Interviewer: The target is a Fur family ferric uptake regulator from Caldicellulosiruptor: MNDINLLKEDLEKRGIKPSLIRIKVYEYLKKHRTHPTAEEVYLNLSKEIPTLSKTSVYNTLSLFVEKGLVQMLTIEENIARFDADTSVHGHFQCKVCCKIYDFLVEKESIQSYLDKNFDVEEIYVYYKGVCPYCKNKSLS

The starting design is a 94-residue minibinder: HMYLDLRETDDEVNVVVNIYDRDRDDDDGDDDGVALILFYRIPGNQRAMRRVLREVEREIRRRLPRGHRYRVVIFAFGDDDGPYGAARIDVRNR

The two are predicted to dock like this:
């Protein structure tokens, strides 16, 4: 259940002035944990907002990433995907089906590999390989 | 210097560039913190993208405060398809 007032509050906490487009993009990302591209966000929201442009979606997502409301995934070299879960966690992409899976990581364990004098601002954990579903299919 | 690995196509691509001033005081100016937004329509090849990146660097030098750090967010996309590229680049305007 996404309360419009909660979405507005999340935007305001990050210094983002609410607007219909901004609320709808954020709502979409929170409801759909599929790691969408901006194109996928645009295609789904254009059904509800006929005047929506791709440019406005890209600008909105850029702002959300800069303000820390969402994170941008670059696990695919030329493709940005977006995740409303900004906690430190991992992403696994299957090279066969291309599905991206979330998994938990322990931030403190990962950071312990660096000298504590380093000021770590961002952590990304990406794995690529073959998911269990595709692995079992190839063994068949 | 700035780099974006473009997925090449025979079609034109749109490029949108959002530039954020990382040294700007949030008490004044644009509430969203966007210092500059640029838009380009280019042939979908790497050579054209490199020209865009040089122009973005030139626009930062011409329009934005010197000595500041900027974050440049770039997306390349088609009218009916995409995406063709994305980059997030930290630069300093000297």
């Amino acid at each position: 259940m996404n309360d419009i007032n909660l979405l507005k509050e999340d935007l305001e906490k990050r210094g983002i002035k609410p607007s219909l487009i901004r609320i709808k993009v954020y709502e979409y990302l929170k409801k759909h944990r599929t790691h969408p591209t901006a194109e996928e966000v645009y295609l789904n929201l254009s059904k509800e907002i006929p005047t929506l442009s791709k440019t406005s979606v890209y600008n909105t997502l850029s702002l959300f990433v800069e303000k820390g409301l969402v994170q941008m995934l670059t696990i695919e070299e030329n493709i940005a995907r977006f995740d409303a879960d900004t906690s430190v966690h991992g992403h696994f992409q299957c090279k066969v089906c291309c599905k991206i899976y979330d998994f938990l990581v322990e931030k403190e364990s990962i950071q312990s590999y660096l000298d504590k004098n380093f000021d770590v601002e961002e952590i990304y954990v990406y794995y690529k390989g073959v998911c269990p579903y595709c692995k079992n299919k190839s063994l068949s | 210097h700035m780099y974006l690995d473009l997925r090449e196509t025979d079609d034109e691509v749109n490029v949108v560039v959002n530039i954020y001033d990382r040294d700007r005081d949030d008490d004044d100016g644009d509430d969203d913190g966007v210092a500059l937004i640029l838009f380009y329509r280019i042939p979908g090849n790497q050579r054209a993208m490199r020209r865009v990146l040089r122009e973005v660097e030139r626009e930062i030098r011409r329009r934005l405060p010197r000595g500041h750090r900027y974050r440049v967010v770039i997306f390349a996309f088609g009218d009916d398809d995409g995406p063709y590229g994305a980059a997030r680049i930290d630069v300093r305007n000297r």

Where do they meet?

Designer: The binder's strands and loops lie against a helical stretch of the target from Lys54 to Lys67, the nearby strand residues Met72 and Phe82, and the loop around Asn78. The structures and binding effects, however plausible, are computed rather than measured. Each design is compared with the parent sequence, meaning the best so far.

Interviewer: Do the binder mutations Arg71 to Asn and Phe77 to Val together sacrifice predicted binding strength?

Designer: Yes, a great deal. In the parent sequence, Arg71 forms salt bridges with target Glu66 and Glu122, while Phe77 rests on target Lys54 and Tyr58. The variant cannot be placed reliably, and neither mutation can be blamed alone.

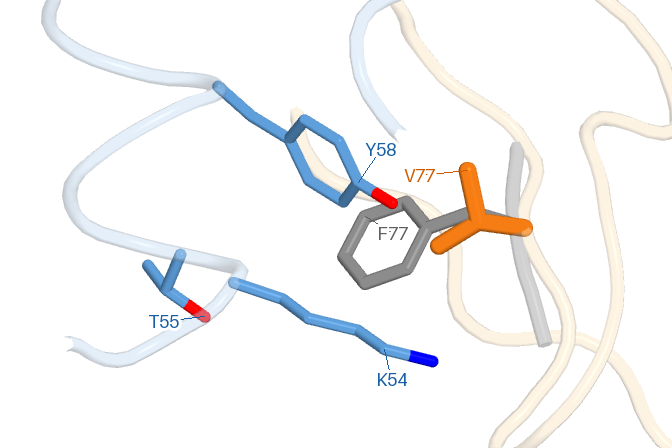
Phe77 to Val, with the old side chain gray, the new one orange, and target Lys54, Thr55 and Tyr58 blue. Dashes in these pictures mark polar contacts in a single prediction; the text follows the consensus of the predictions, so the two can differ.

Interviewer: Could Ala86 to Leu boost the modelled affinity?

Designer: No, it likely reduces it sharply. Ala86, on a strand, only grazes target Asn78 and Ala80. Leucine may not fit there, though there is no dependable complex to confirm that.

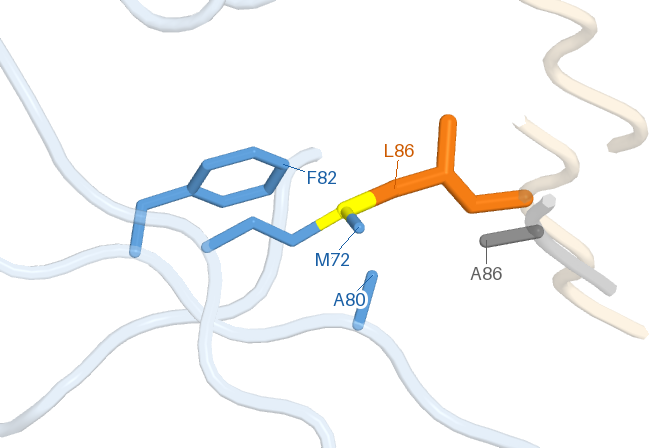
Ala86 to Leu, with target Met72, Ala80 and Phe82.

Interviewer: Is the Asn18 to Ile variant predicted to be a stronger binder?

Designer: No, a far weaker one. From the first strand, Asn18 hydrogen-bonds to target Asn59 and touches Ser62. Isoleucine's side chain cannot make that bond, which may be why no convincing binding arrangement emerges.

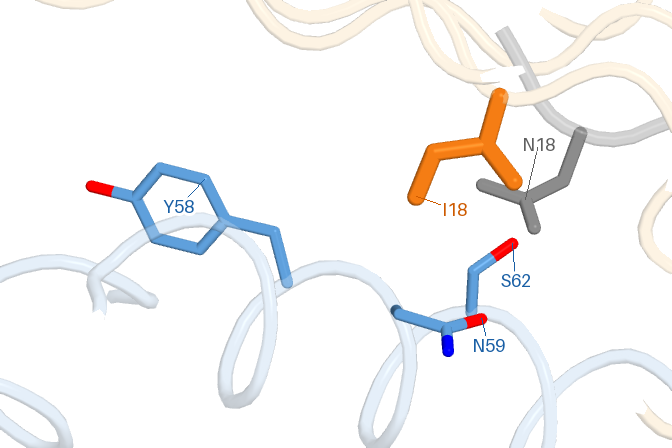
Asn18 to Ile, with target Tyr58, Asn59 and Ser62.

Interviewer: Does pairing Gly29 to Arg with Arg88 to Ile sacrifice computed strength?

Designer: No, predicted strength improves, and this becomes the parent sequence. Loop position 29 makes no lasting target contact either way. Ile88 gives up arginine's contacts with target Val65, Glu122 and Tyr124 and settles against Met72. Elsewhere, binder Asp32 gains a hydrogen bond to the backbone of target Lys17, and binder Arg71 loses its bridge to Glu66. The nonpolar pairing with methionine plausibly helps, but neither mutation is tested alone.

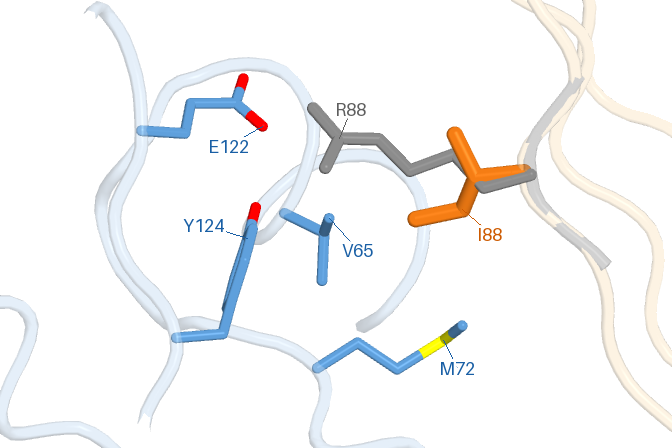
Arg88 to Ile, with target Val65, Met72, Glu122 and Tyr124.

Interviewer: Could Asp81 to Leu raise the expected affinity?

Designer: No, it likely lowers it. Asp81, in a loop, has a backbone hydrogen bond with target Lys54. Leucine instead lies against target Glu39, Tyr42, Leu43 and Lys54. Touching that partly charged patch apparently does not repay the loss.

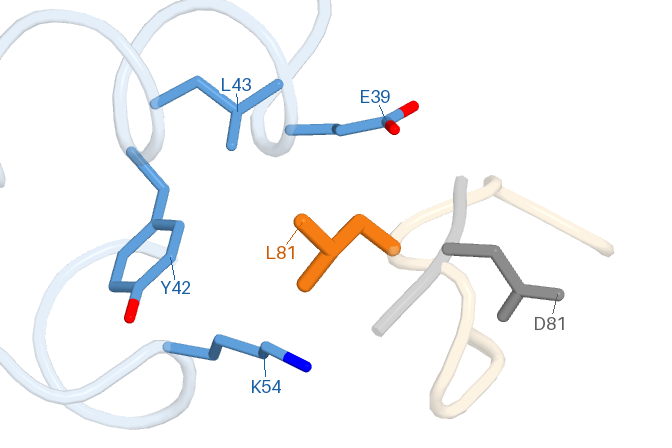
Asp81 to Leu, with target Glu39, Tyr42, Leu43 and Lys54.

Interviewer: Is the Asp27 to Gln variant a stronger binder in the predictions?

Designer: No, it is expected to bind about as well, so the parent sequence stays. Asp27 forms a salt bridge with target Lys67, while glutamine finds no stable partner. That loop interaction seems dispensable.

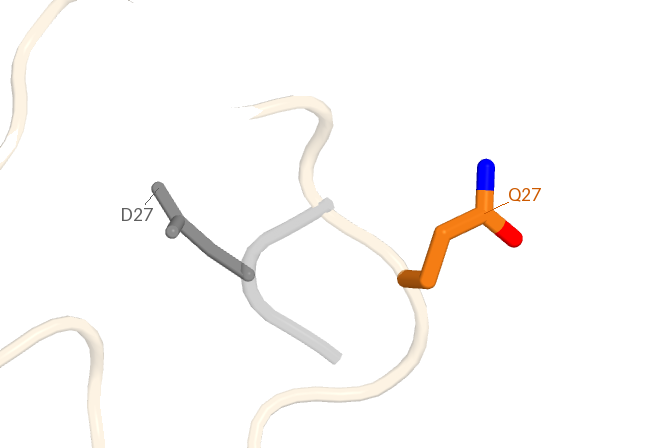
Asp27 to Gln, with the old binder laid onto the new pose and no target residue near enough to draw.

Interviewer: Does Ala86 to Tyr cost predicted strength?

Designer: Yes, heavily. In the current parent sequence, Ala86 sits against target Met72, and with tyrosine the binder's placement becomes uncertain. Taken with the leucine result, this suggests there is room only for a small side chain.

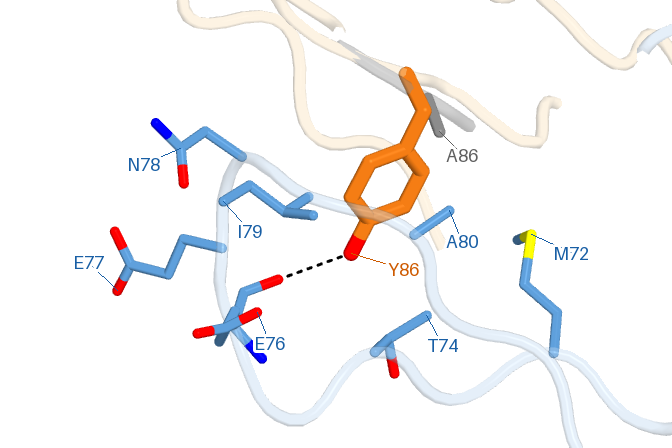
Ala86 to Tyr, with target Met72, Thr74 and Glu76 through Ala80.

Interviewer: Could Val73 to Ile boost the computed affinity?

Designer: Yes, it likely does, and the mutation is carried forward. Valine on this strand touches target Ser62, while isoleucine also reaches Val65. Its extra carbon probably fills a small gap against the helix. Binder Arg22 also comes to rest on target Glu66.

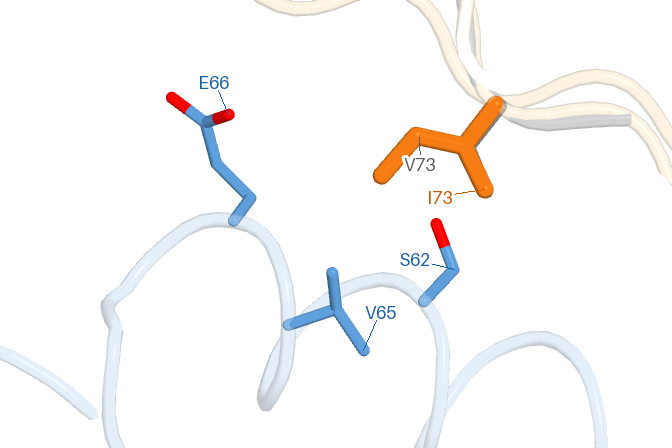
Val73 to Ile, with target Ser62, Val65 and Glu66.

Interviewer: Is the Phe77 to Ser variant expected to bind more strongly?

Designer: No, far more weakly. The ring covers target Lys54, Thr55 and Tyr58. Serine touches only Tyr58, hydrogen-bonding to it, and binder Phe75 loses contact with target Met72. Binder Asp5 gains a hydrogen bond to target Asn78, but the new bonds seem a poor substitute for broad aromatic packing.

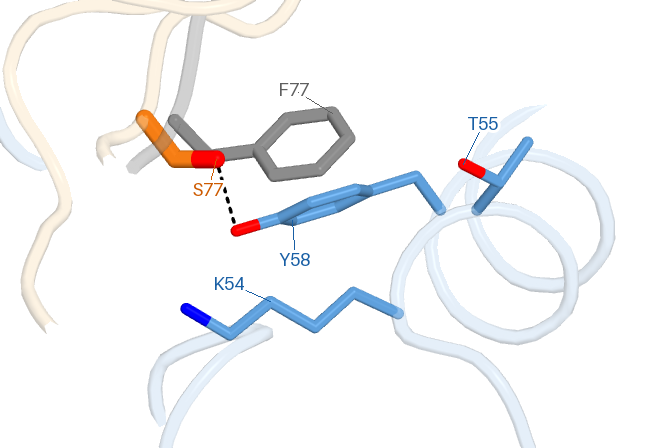
Phe77 to Ser, with target Lys54, Thr55 and Tyr58.

Interviewer: Does Pro83 to Ile sacrifice modelled strength?

Designer: No, predicted strength is preserved, though the mutation is not kept. Isoleucine retains proline's contact with target Ile79 and adds Thr37 and Glu39. Binder Asp26 gains a salt bridge with target Lys67, and the backbone bond with Lys54 passes from binder Asp81 to Asp80. Asp81 now sits near the like-charged target Glu39, so gains and costs may cancel.

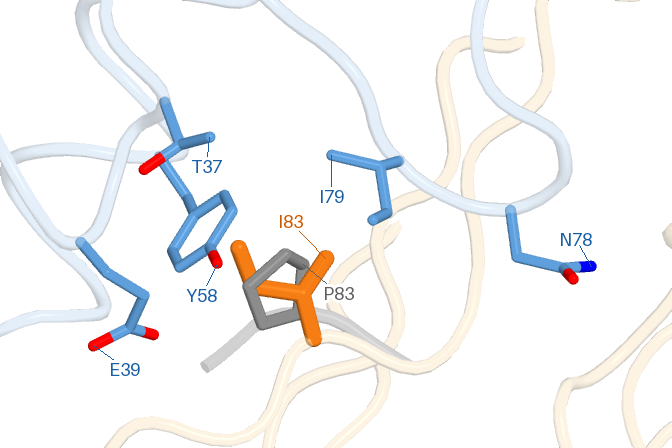
Pro83 to Ile, with target Thr37, Glu39, Tyr58, Asn78 and Ile79.

Interviewer: Could Asn18 to Arg increase the predicted affinity?

Designer: No, it likely reduces it. Arginine still touches target Asn59, but loses the hydrogen bond to it and the contact with Ser62. Polarity alone seems insufficient, and asparagine's short reach probably suits this spot.

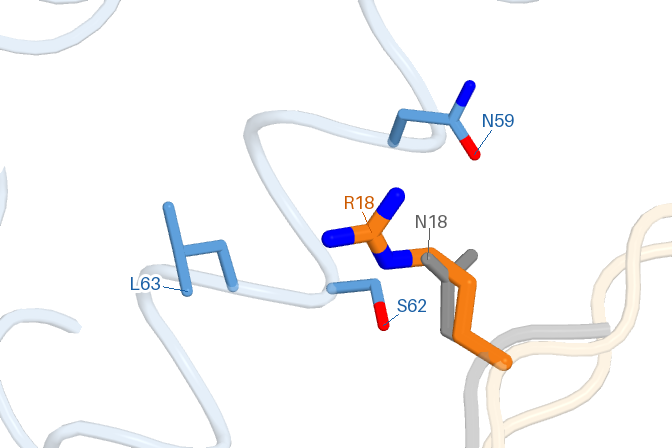
Asn18 to Arg, with target Asn59, Ser62 and Leu63.

Interviewer: Is the variant with binder Arg22 to Val modelled as a stronger binder?

Designer: No, a much weaker one. This loop arginine lies along target Glu66 and forms a salt bridge with it, whereas valine makes no persistent contact. Binder Arg71 regains its bridge to Glu66, and binder Asp5 loses its backbone bond with target Asn78. A long, positive side chain appears to matter here.

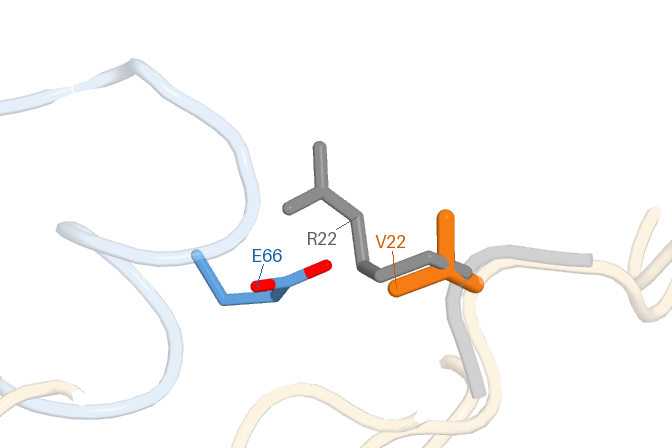
Binder Arg22 to Val, with target Glu66.

Interviewer: Do Asp5 to Glu and Asn18 to Leu together sacrifice computed strength?

Designer: Yes, by a wide margin. Glu5 keeps the backbone bond with target Asn78 and avoids aspartate's close approach to the like-charged Glu77. Leu18 touches target Asn59 and Ser62 without a hydrogen bond, and binder Asp32 loses its bond to target Lys17. The other Asn18 variants make leucine the suspect, but this design cannot separate the mutations.

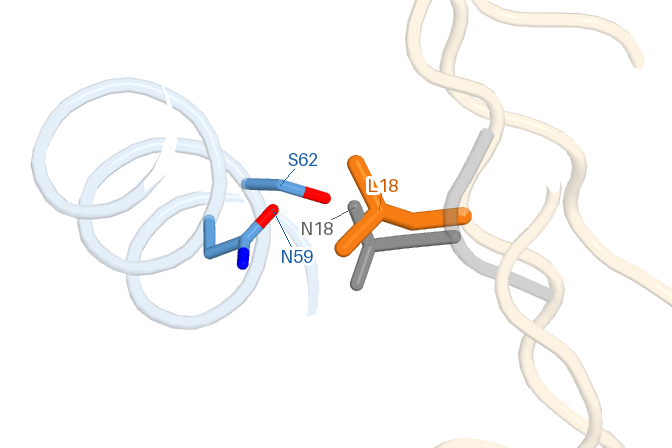
Asn18 to Leu, with target Asn59 and Ser62.

Interviewer: Could binder Phe39 to Glu boost the expected affinity?

Designer: Yes, it likely does, and it joins the parent sequence. On the second strand, either side chain merely brushes target Thr55, so the contacts do not explain the gain.

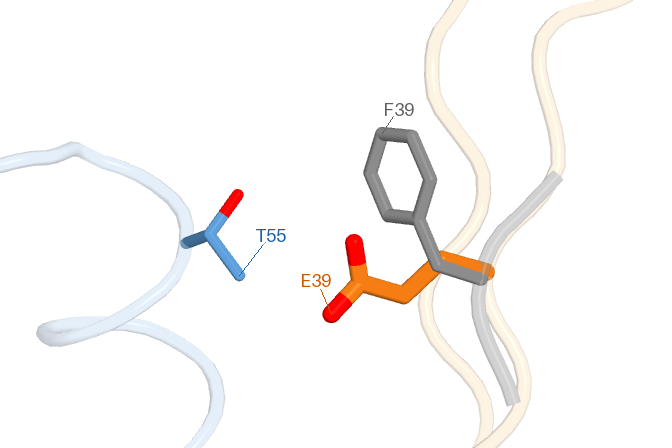
Binder Phe39 to Glu, with target Thr55.

Interviewer: Is the Asp32 to Ala variant predicted to bind more strongly?

Designer: No, about equally, and it is not retained. Alanine loses the salt bridge with target Arg22 and the hydrogen bond to Lys17's backbone. It still touches target Leu63 and keeps the backbone bond with Lys67, which may be all this loop position needs.

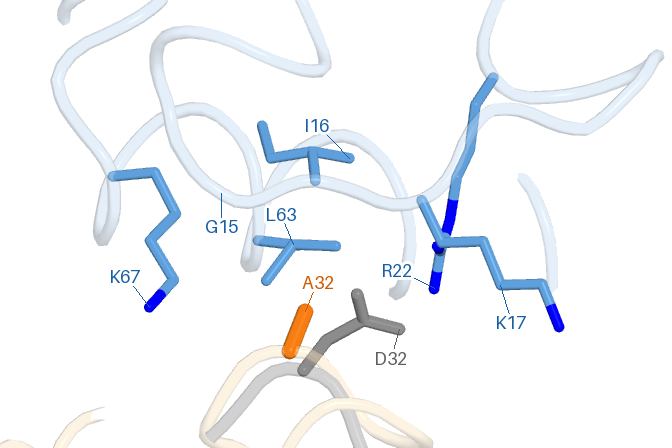
Asp32 to Ala, with target Gly15, Ile16, Lys17, Arg22, Leu63 and Lys67.

Interviewer: Does combining Phe75 to Asn with Pro83 to Asn sacrifice modelled strength?

Designer: Yes, predicted strength falls. Phe75 nestles among target Tyr58, Ser62, Met72, Ala80 and Phe82, while asparagine keeps only Tyr58. Position 83 still touches target Ile79. Binder Tyr20 trades its hydrogen bond with target Ser62 for simple contact, and binder Ala86 meets target Ala80. Removing the ring from a largely nonpolar patch is a plausible cause, but it is not isolated.

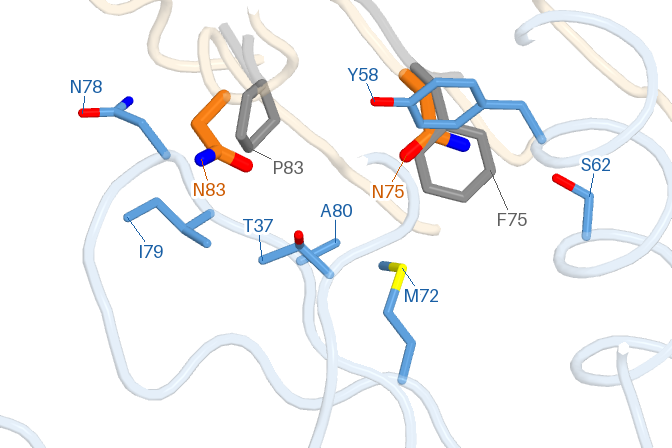
Phe75 to Asn and Pro83 to Asn, with target Thr37, Tyr58, Ser62, Met72, Asn78, Ile79 and Ala80.

Interviewer: Which design ranks best overall?

Designer: The one carrying Gly29 to Arg, Phe39 to Glu, Val73 to Ile and Arg88 to Ile. It is predicted to bind far better than the start, with a confidently modelled interface.

Its sequence is: HMYLDLRETDDEVNVVVNIYDRDRDDDDRDDDGVALILEYRIPGNQRAMRRVLREVEREIRRRLPRGHRYRVIIFAFGDDDGPYGAAIIDVRNR

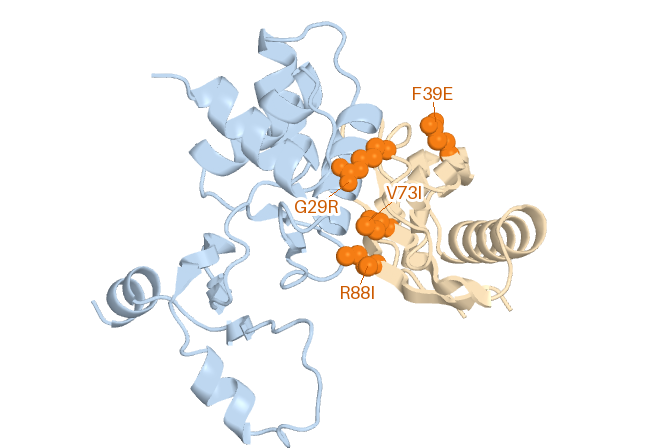
The whole final complex, with the target pale blue, the binder pale orange, and side chains that differ from the start as orange spheres.

Interviewer: What does this target want from a binder?

Designer: The predictions favor a closely fitted, largely nonpolar strand face. Binder Phe77 covers target Lys54, Thr55 and Tyr58, and Ile73 reaches target Val65. Binder Phe75 and Ile88 meet target Met72, though their support comes from paired mutations. Beside that face, the predictions favor specific polar partners: a short amide at binder position 18 for target Asn59, and arginine at 22 for target Glu66. Glutamate is preferred to phenylalanine at binder position 39, for unclear reasons.

Binder loop positions 27, 32 and 83 tolerate the single mutations tried, so not every salt bridge or added contact counts. The predictions argue against bulk at 86, leucine at 81, shrinking the interface phenylalanines, and replacing the binder's Asn18 or Arg22.